An arginine on a loop of a DUF433 domain-containing protein from Cyanophyceae stands out in this site, a positive charge among aromatic, aliphatic and polar neighbors. The binder is a nanobody, with recognition loops CDR1, CDR2 and CDR3.

Target sequence: MNTQLANSLAEAVSALSLEDFQAFQAALLEHMVRKTPGVAGGHACVRNTRIAVWTLISLAQQGADDEGLVRNFPGLTPFDLLAVRVYYQAHQTEIDGLIASHHSEDAWDAV

Starting nanobody: QVQLVQSGGGLVQAGGSLRLSCAASVRNFRIYVMGWYRQAPGKQRELVADILLKIEIYYADSGKGRFTISRDNAKNTVYLQMNRLKPEDTAVYYCHAELASRPGDDAWGQGTQVTVSS

Predicted starting complex, target first:
Amino acid sequence: MNTQLANSLAEAVSALSLEDFQAFQAALLEHMVRKTPGVAGGHACVRNTRIAVWTLISLAQQGADDEGLVRNFPGLTPFDLLAVRVYYQAHQTEIDGLIASHHSEDAWDAV
Amino acid sequence: QVQLVQSGGGLVQAGGSLRLSCAASVRNFRIYVMGWYRQAPGKQRELVADILLKIEIYYADSGKGRFTISRDNAKNTVYLQMNRLKPEDTAVYYCHAELASRPGDDAWGQGTQVTVSS
Repeated sequence: MNTQLANSLAEAVSALSLEDFQAFQAALLEHMVRKTPGVAGGHACVRNTRIAVWTLISLAQQGADDEGLVRNFPGLTPFDLLAVRVYYQAHQTEIDGLIASHHSEDAWDAV
Repeated sequence: QVQLVQSGGGLVQAGGSLRLSCAASVRNFRIYVMGWYRQAPGKQRELVADILLKIEIYYADSGKGRFTISRDNAKNTVYLQMNRLKPEDTAVYYCHAELASRPGDDAWGQGTQVTVSS
């Protein structure tokens, strides 16, 4: 854990003007979804994880709520889920296409 | 600490089939990305297929259409069904488990040799 880096970033962010803080928030949300060659077929994933955006959206459409998702994926945060939803709203055709092409049967609550 | 125990493998003629199995010693199996990698002599270990839950599956091009990954969450086991095997599929196959939300928190099975004769 790099506590010095984390504190330095927090100090910088807390010093931003309102306009710069809003720009920072938008940029951070955009960076929280990544397409990495060789990871999940190159599809959009949360941060550097193997969890695809389309998977989280599909699980939510099957009734998973944020608490259930966070409970079942240690390290996934409510901020990650916000970034996923923001990404989905901006890339709905991409994500809907992935959900449709991956027949999702009994994924949530399939024990 | 995740322990992965592999079974299956062996020698098979080209065109044949094998099924690999990997049992995991974990409490909450369904949140692990389970995968199969292979390594031929002199080559780097490469992803063959992985699966998160039962719905998020990826196949590398080399085995797409011939290989099927699946998982049985009740038995904490992942499978790789390999059909229409080719000599170029000859490699040591490794089971891999990684916690989906924490990249790098992973474990490897012991490896099993698959040899496909022409």

All structures and binding outcomes here are computed predictions, not measurements. Numbering runs sequentially along each chain and follows no antibody scheme. Each trial makes a substitution in the parent sequence, the best design so far, and is compared with it.

What happens when binder Lys54, a CDR2 residue with no steady hold on the target, changes to Asp?

Result: The calculation has no preference, so Lys54 stays. Aspartate finds no lasting partner either, which probably explains why reversing the charge matters little.

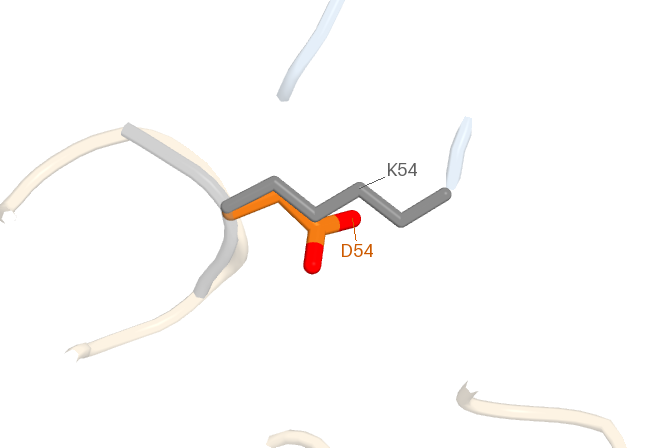
Lys54 to Asp, with the old side chain gray and the new orange; target residues, blue in other close-ups, are too distant to draw. These views use one predicted model apiece and draw its polar contacts as dashes; the description keeps to bonds found in a majority of the models.

Binder Glu56 in CDR2 forms a salt bridge with target Arg50, lies against Trp54, and hydrogen-bonds to Arg50, Thr55 and the Ala52 backbone. How does Glu56 to Leu fare?

Result: It is strongly disfavored by the calculation and dropped. No reliable binding arrangement emerges, plausibly because leucine's side chain cannot form hydrogen bonds.

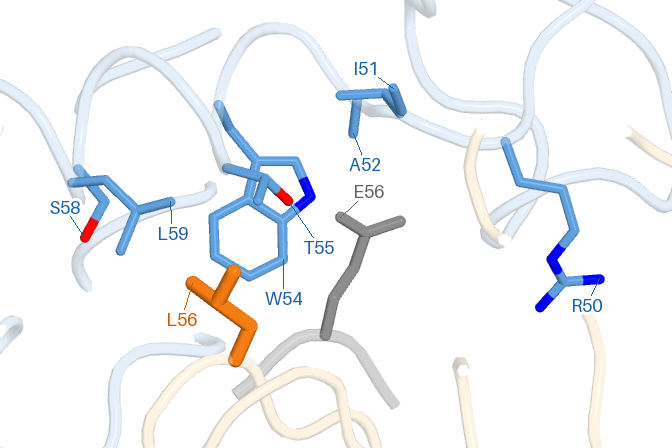
Glu56 to Leu, near target Arg50, Ala52, Trp54 and Thr55.

Binder Asp50, also in CDR2, pairs its charge with target Arg50. What does Asp50 to Trp do?

Result: The calculation heavily disfavors it, and Asp50 remains. The nanobody cannot be placed with confidence; lost charge and added bulk could both be responsible.

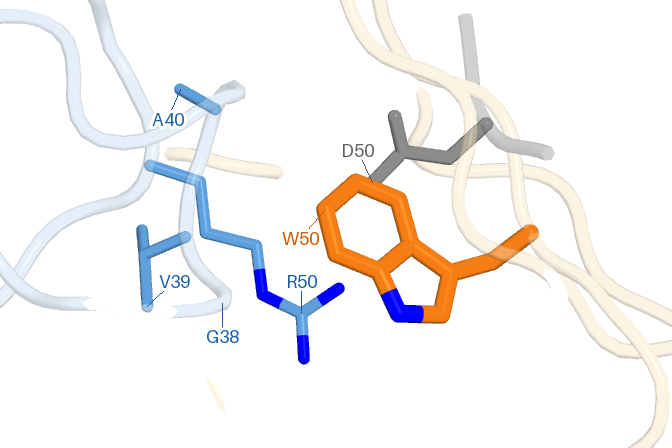
Asp50 to Trp, beside target Gly38, Ala40 and Arg50.

Binder Ile55 in CDR2 rests against the target's helical Trp54 and Thr55. What comes of Ile55 to Phe?

Result: The two rank about equally, and isoleucine stays. The ring keeps those contacts and reaches target Leu59 and Asp106, while binder Ala100 leaves target Phe73. Gains and losses may cancel.

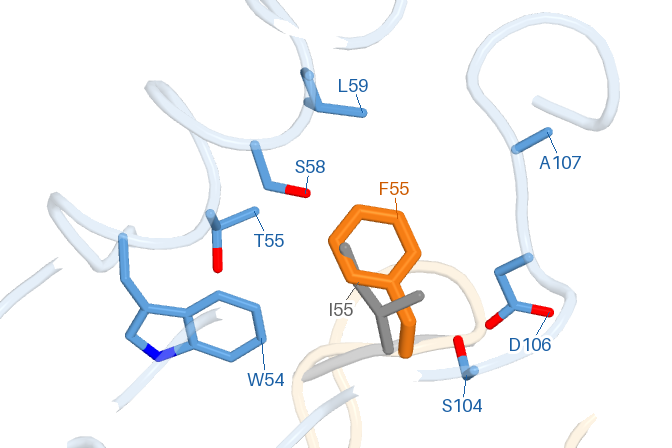
Ile55 to Phe, with target Trp54, Thr55, Leu59 and Asp106.

Binder Leu52 in CDR2 nestles against target Ile51 and Phe73. How is Leu52 to Asn received?

Result: It is disfavored and set aside. No dependable pose is found, and a polar amide probably suits this hydrophobic patch poorly.

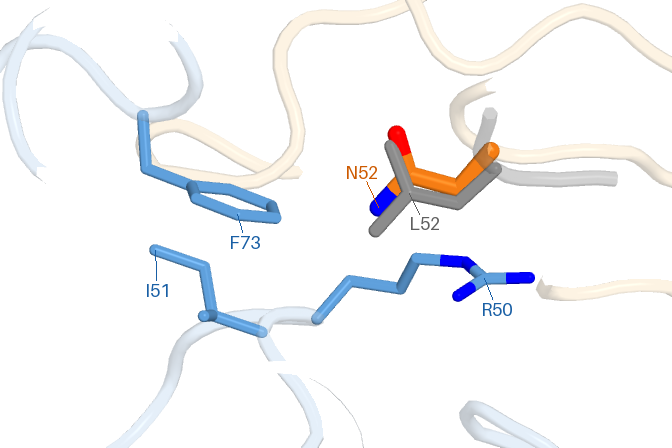
Leu52 to Asn, facing target Arg50, Ile51 and Phe73.

What follows from Glu56 to Gln, where the binder's glutamate has its salt bridge to target Arg50 and hydrogen bonds to Ala52 and Thr55?

Result: This is favored by the calculation, and Gln56 enters the parent sequence. The salt bridge goes, but glutamine hydrogen-bonds to target Thr55 and the backbone of Arg50 and Ala52. An amide both donates and accepts hydrogen bonds, which likely fits exposed backbone better than a carboxylate does.

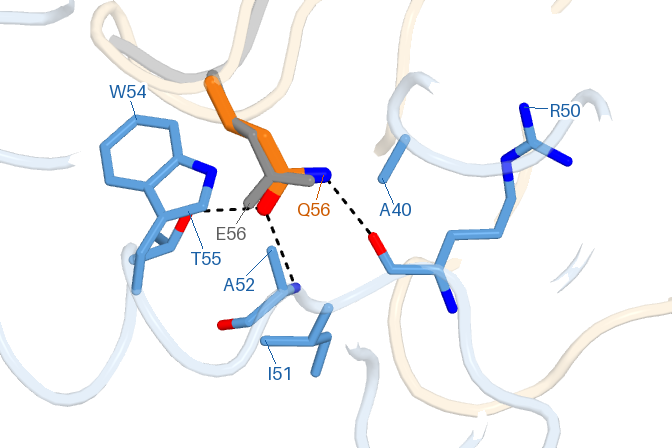
Glu56 to Gln, near target Arg50, Ala52, Trp54 and Thr55.

In CDR3, binder Ser101 touches target Phe73 and hydrogen-bonds to the Pro74 backbone. What is the effect of Ser101 to Pro?

Result: Little changes, and serine is retained. Proline lies against target Ile51, Phe73, Pro74 and Gly75, perhaps making up in packing for the missing hydrogen bond.

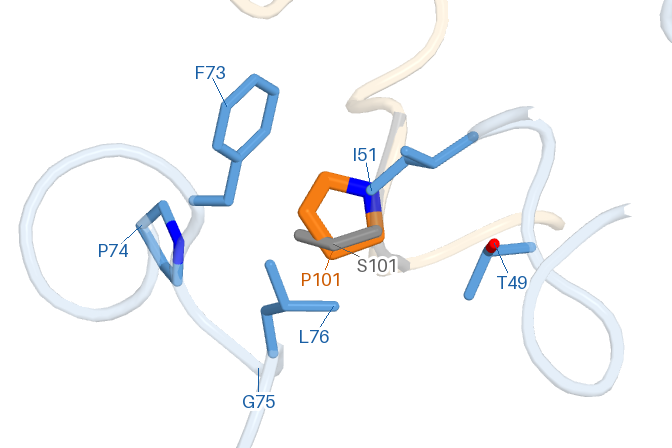
Ser101 to Pro, with target Ile51, Phe73, Pro74 and Gly75.

Binder Gln56 hydrogen-bonds to the target's Thr55 and its backbone at Arg50 and Ala52. How does Gln56 to Trp compare?

Result: Tryptophan is disfavored by a wide margin, so glutamine stays. No convincing complex is predicted. The large ring presumably cannot fit while reproducing the amide's bonds.

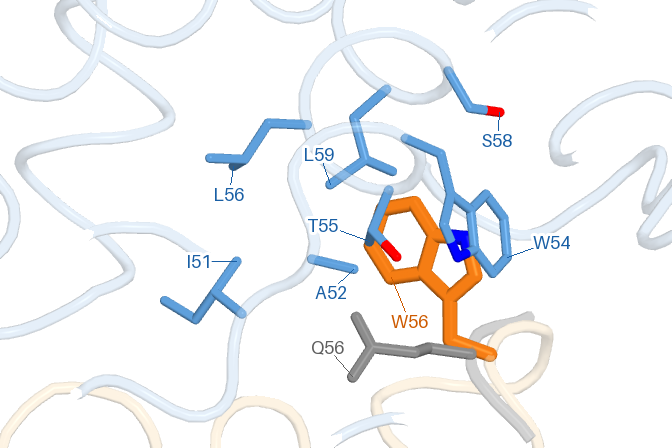
Gln56 to Trp, laid onto the parent's pose, near target Ala52, Trp54 and Thr55.

What about Leu52 to Phe, at the binder position that meets target Ile51 and Phe73?

Result: It is neither favored nor disfavored, leaving Leu52 in place. Phenylalanine keeps both partners and adds target Thr55. Set beside the asparagine trial, this suggests that hydrophobic character matters more here than exact shape.

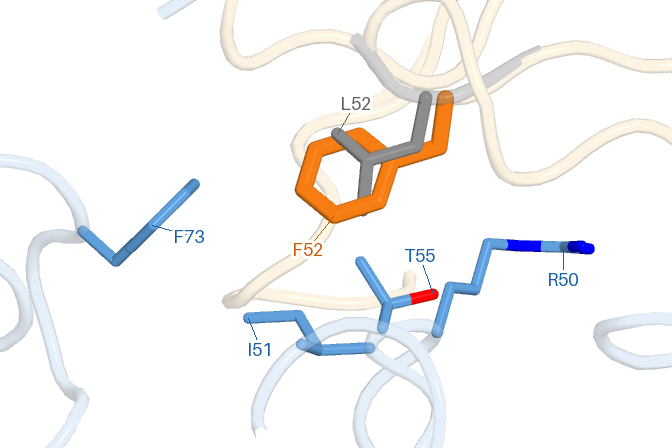
Leu52 to Phe, facing target Ile51, Thr55 and Phe73.

In the current parent sequence, Ile55 contacts target Trp54, Thr55, Leu59, Ser104 and Ala107. Where does Ile55 to Asn lead?

Result: The calculation disfavors it, and Ile55 is kept. Asparagine only grazes target Glu105, the nanobody shifts, and binder Leu52 and Leu53 lose target Ile51 and Leu59, respectively. A nonpolar side chain here seems to steady CDR2 against the helix.

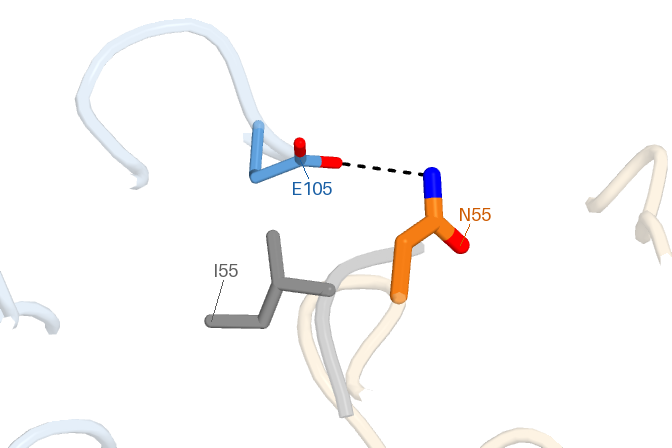
Ile55 to Asn, with the old binder laid onto the new pose, near target Glu105.

Binder Ser101 still meets target Phe73 and the Pro74 backbone. What does Ser101 to Glu bring?

Result: The outcome is about level, and the parent sequence stands. Glutamate lies along target Phe73 to Gly75 and hydrogen-bonds to the Gly75 backbone. Binder Ile31 loses target Pro74 and binder Leu53 loses target Leu59, possibly offsetting any gain.

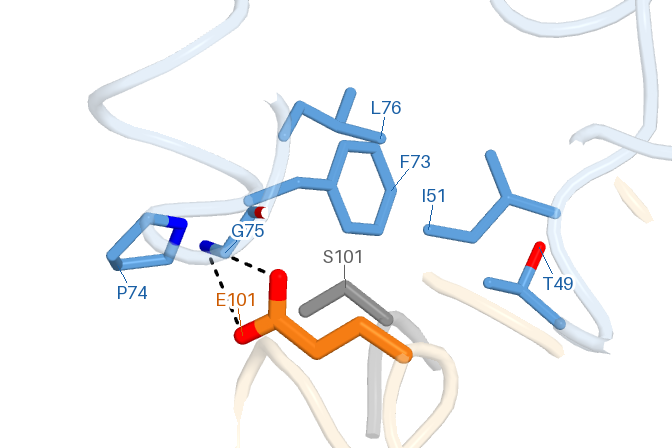
Ser101 to Glu, beside target Phe73, Pro74 and Gly75.

And what of Ser101 to Gly, which removes the binder side chain beside target Phe73 and Pro74?

Result: The calculation favors glycine, which is carried forward. It merely brushes the target's loops, including Thr49, Pro74 and Gly75, while binder Glu98 and Ala100 lose contacts with target Arg50. The contacts do not explain the gain; glycine may let CDR3 adopt a more comfortable shape.

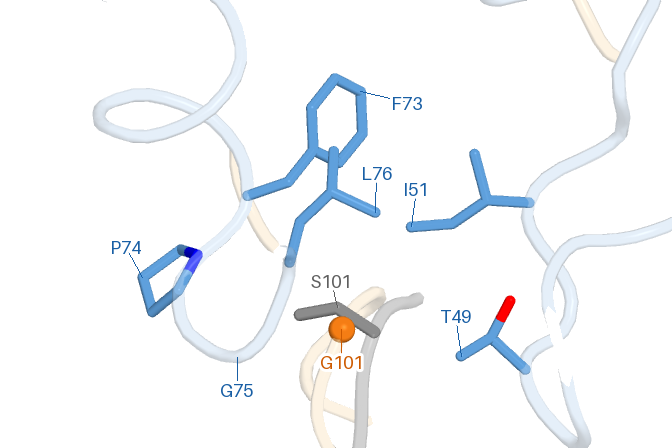
Ser101 to Gly, among target Thr49, Ile51, Pro74 and Gly75.

Back in CDR2, binder Gln56 bonds to target Arg50, Ala52 and Thr55. How does Gln56 to Val turn out?

Result: It is sharply disfavored and discarded. Valine makes only glancing contact with target Trp54 and His102. With leucine and tryptophan also faring badly, the position appears to need polar bonding that hydrophobic side chains, small or large, do not replace.

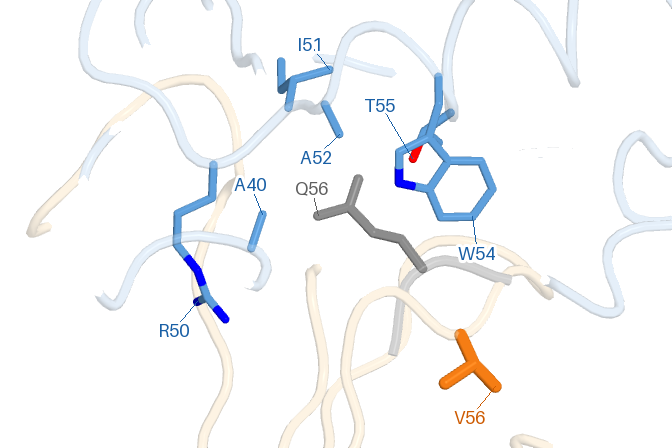
Gln56 to Val, near target Arg50, Ala52, Trp54 and Thr55.

Asp50 to Gln puts a neutral amide where the binder forms a salt bridge with target Arg50. What is predicted?

Result: The substitution is strongly disfavored, so aspartate stays. Glutamine still touches the arginine but cannot pair with its charge. Since tryptophan fared badly too, the negative charge is probably what counts.

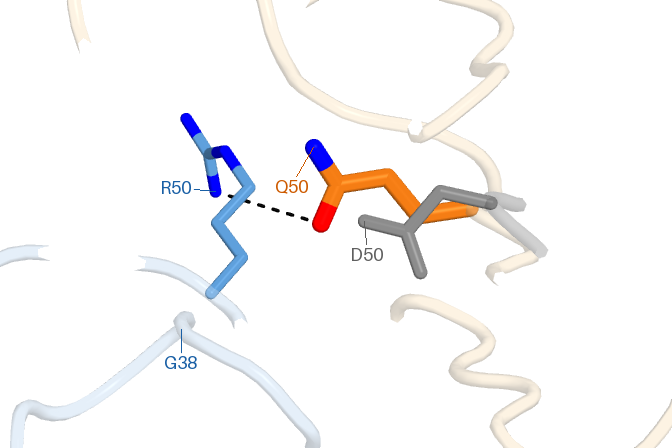
Asp50 to Gln, beside target Gly38 and Arg50.

In CDR1, binder Ile31 leans on target Asn72 and Pro74. What happens with Ile31 to Ser?

Result: Serine is favored by the calculation and joins the parent sequence. It hydrogen-bonds to the backbone of target Asn72, and binder Leu53 gains contact with target Phe73. A small hydroxyl-bearing residue seems to suit this backbone better than a branched hydrocarbon.

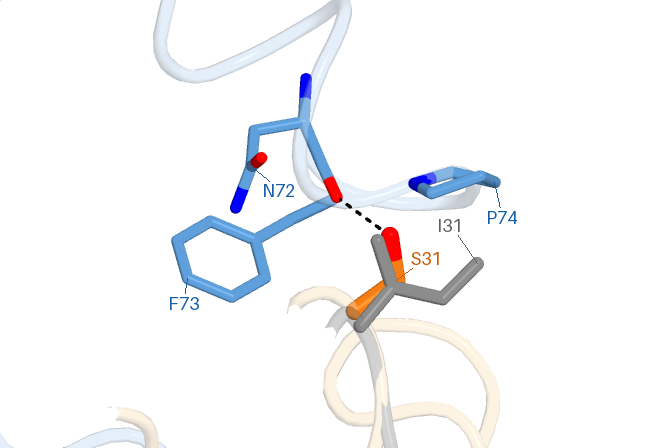
Ile31 to Ser, with target Asn72, Phe73 and Pro74.

With binder Ser31 now bonded to the target's Asn72 backbone, how does Ser31 to Asn fare?

Result: Asparagine is disfavored, and serine remains. The new residue touches target Pro74 but loses the hydrogen bond, suggesting that reach and geometry matter as well as polarity.

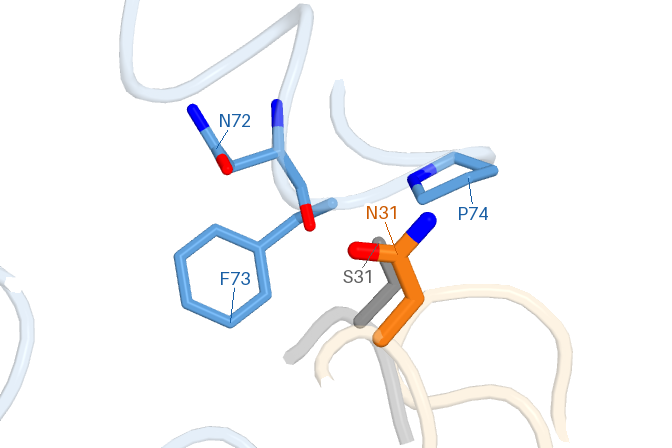
Ser31 to Asn, with target Asn72, Phe73 and Pro74.

Binder Gly101 sits lightly against the target's loops around Thr49 and Pro74. What does Gly101 to Arg do?

Result: The calculation strongly disfavors it, and glycine is kept. Arginine hardly engages the target, and the hydrogen bonds from binder Ser31 to target Asn72 and from binder Tyr37 to target Arg50 disappear. Because glutamate and proline matched serine, size alone is an unlikely cause; positive charge near target Arg47 may contribute.

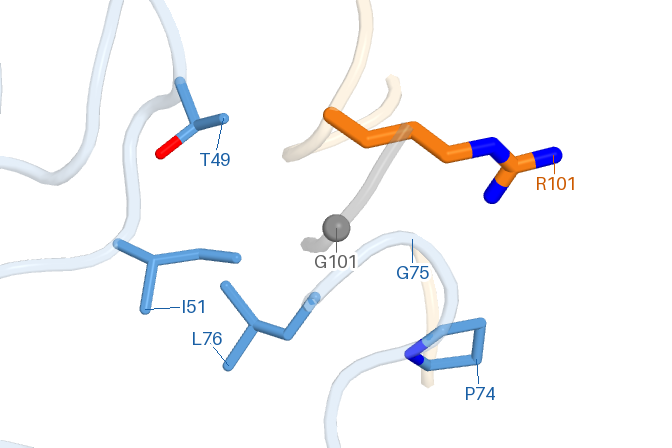
Gly101 to Arg, among target Thr49, Pro74 and Gly75.

Binder Ala100 in CDR3 sits against target Ile51 and Phe73. What is the effect of Ala100 to Ile?

Result: It is disfavored by the calculation and not adopted. Isoleucine keeps both partners and adds target Pro74, but binder Ser31, Leu53 and Arg102 lose their holds on target Asn72, Leu59 and Pro74, respectively. The extra bulk may nudge neighboring loops out of position.

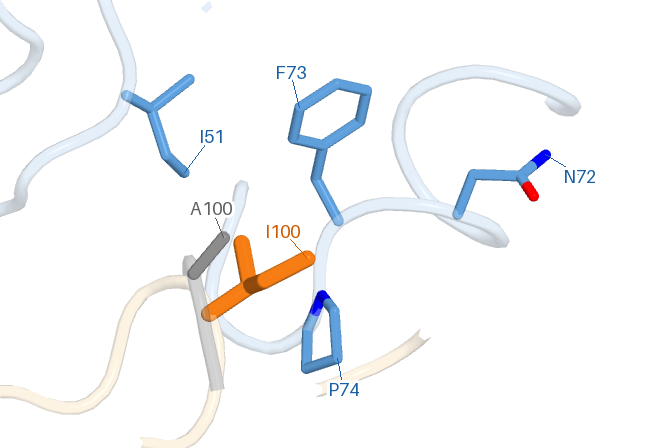
Ala100 to Ile, against target Ile51, Phe73 and Pro74.

The best design overall combines Glu56 to Gln, Ser101 to Gly and Ile31 to Ser. The calculation strongly favors it over the starting nanobody and predicts its interface with confidence.

Final sequence: QVQLVQSGGGLVQAGGSLRLSCAASVRNFRSYVMGWYRQAPGKQRELVADILLKIQIYYADSGKGRFTISRDNAKNTVYLQMNRLKPEDTAVYYCHAELAGRPGDDAWGQGTQVTVSS

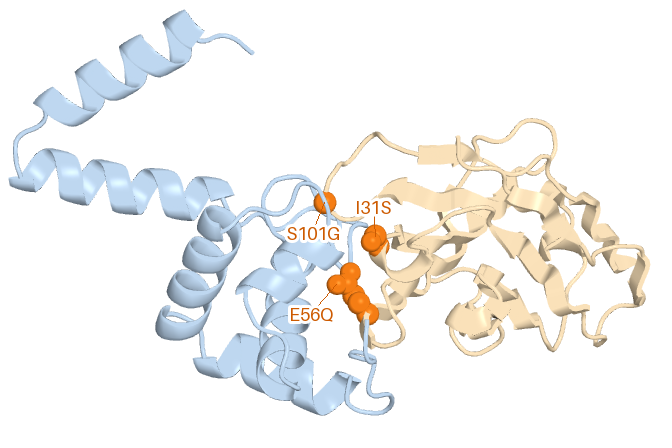
The final complex, with the target pale blue, the binder pale orange and side chains that differ from the start as orange spheres.

Against this target, the predictions favor a binder anchored on and around target Arg50. Binder Asp50 supplies a negative charge for that arginine, joined in the final model by Glu98 and a hydrogen bond from framework Tyr37. Binder position 56 does best with glutamine, which bonds to the target's backbone and Thr55.

Around this polar core, the predictions favor hydrophobic side chains at binder positions 52 and 55, facing target Ile51 and Phe73 and the Trp54 helix, respectively. Small residues are preferred along the target's Asn72 to Gly75 stretch, namely binder Ser31, Ala100 and Gly101. The binder changes to avoid are removing the charge at 50, hydrophobic residues at 56, asparagine at 31, 52 or 55, isoleucine at 100 and arginine at 101.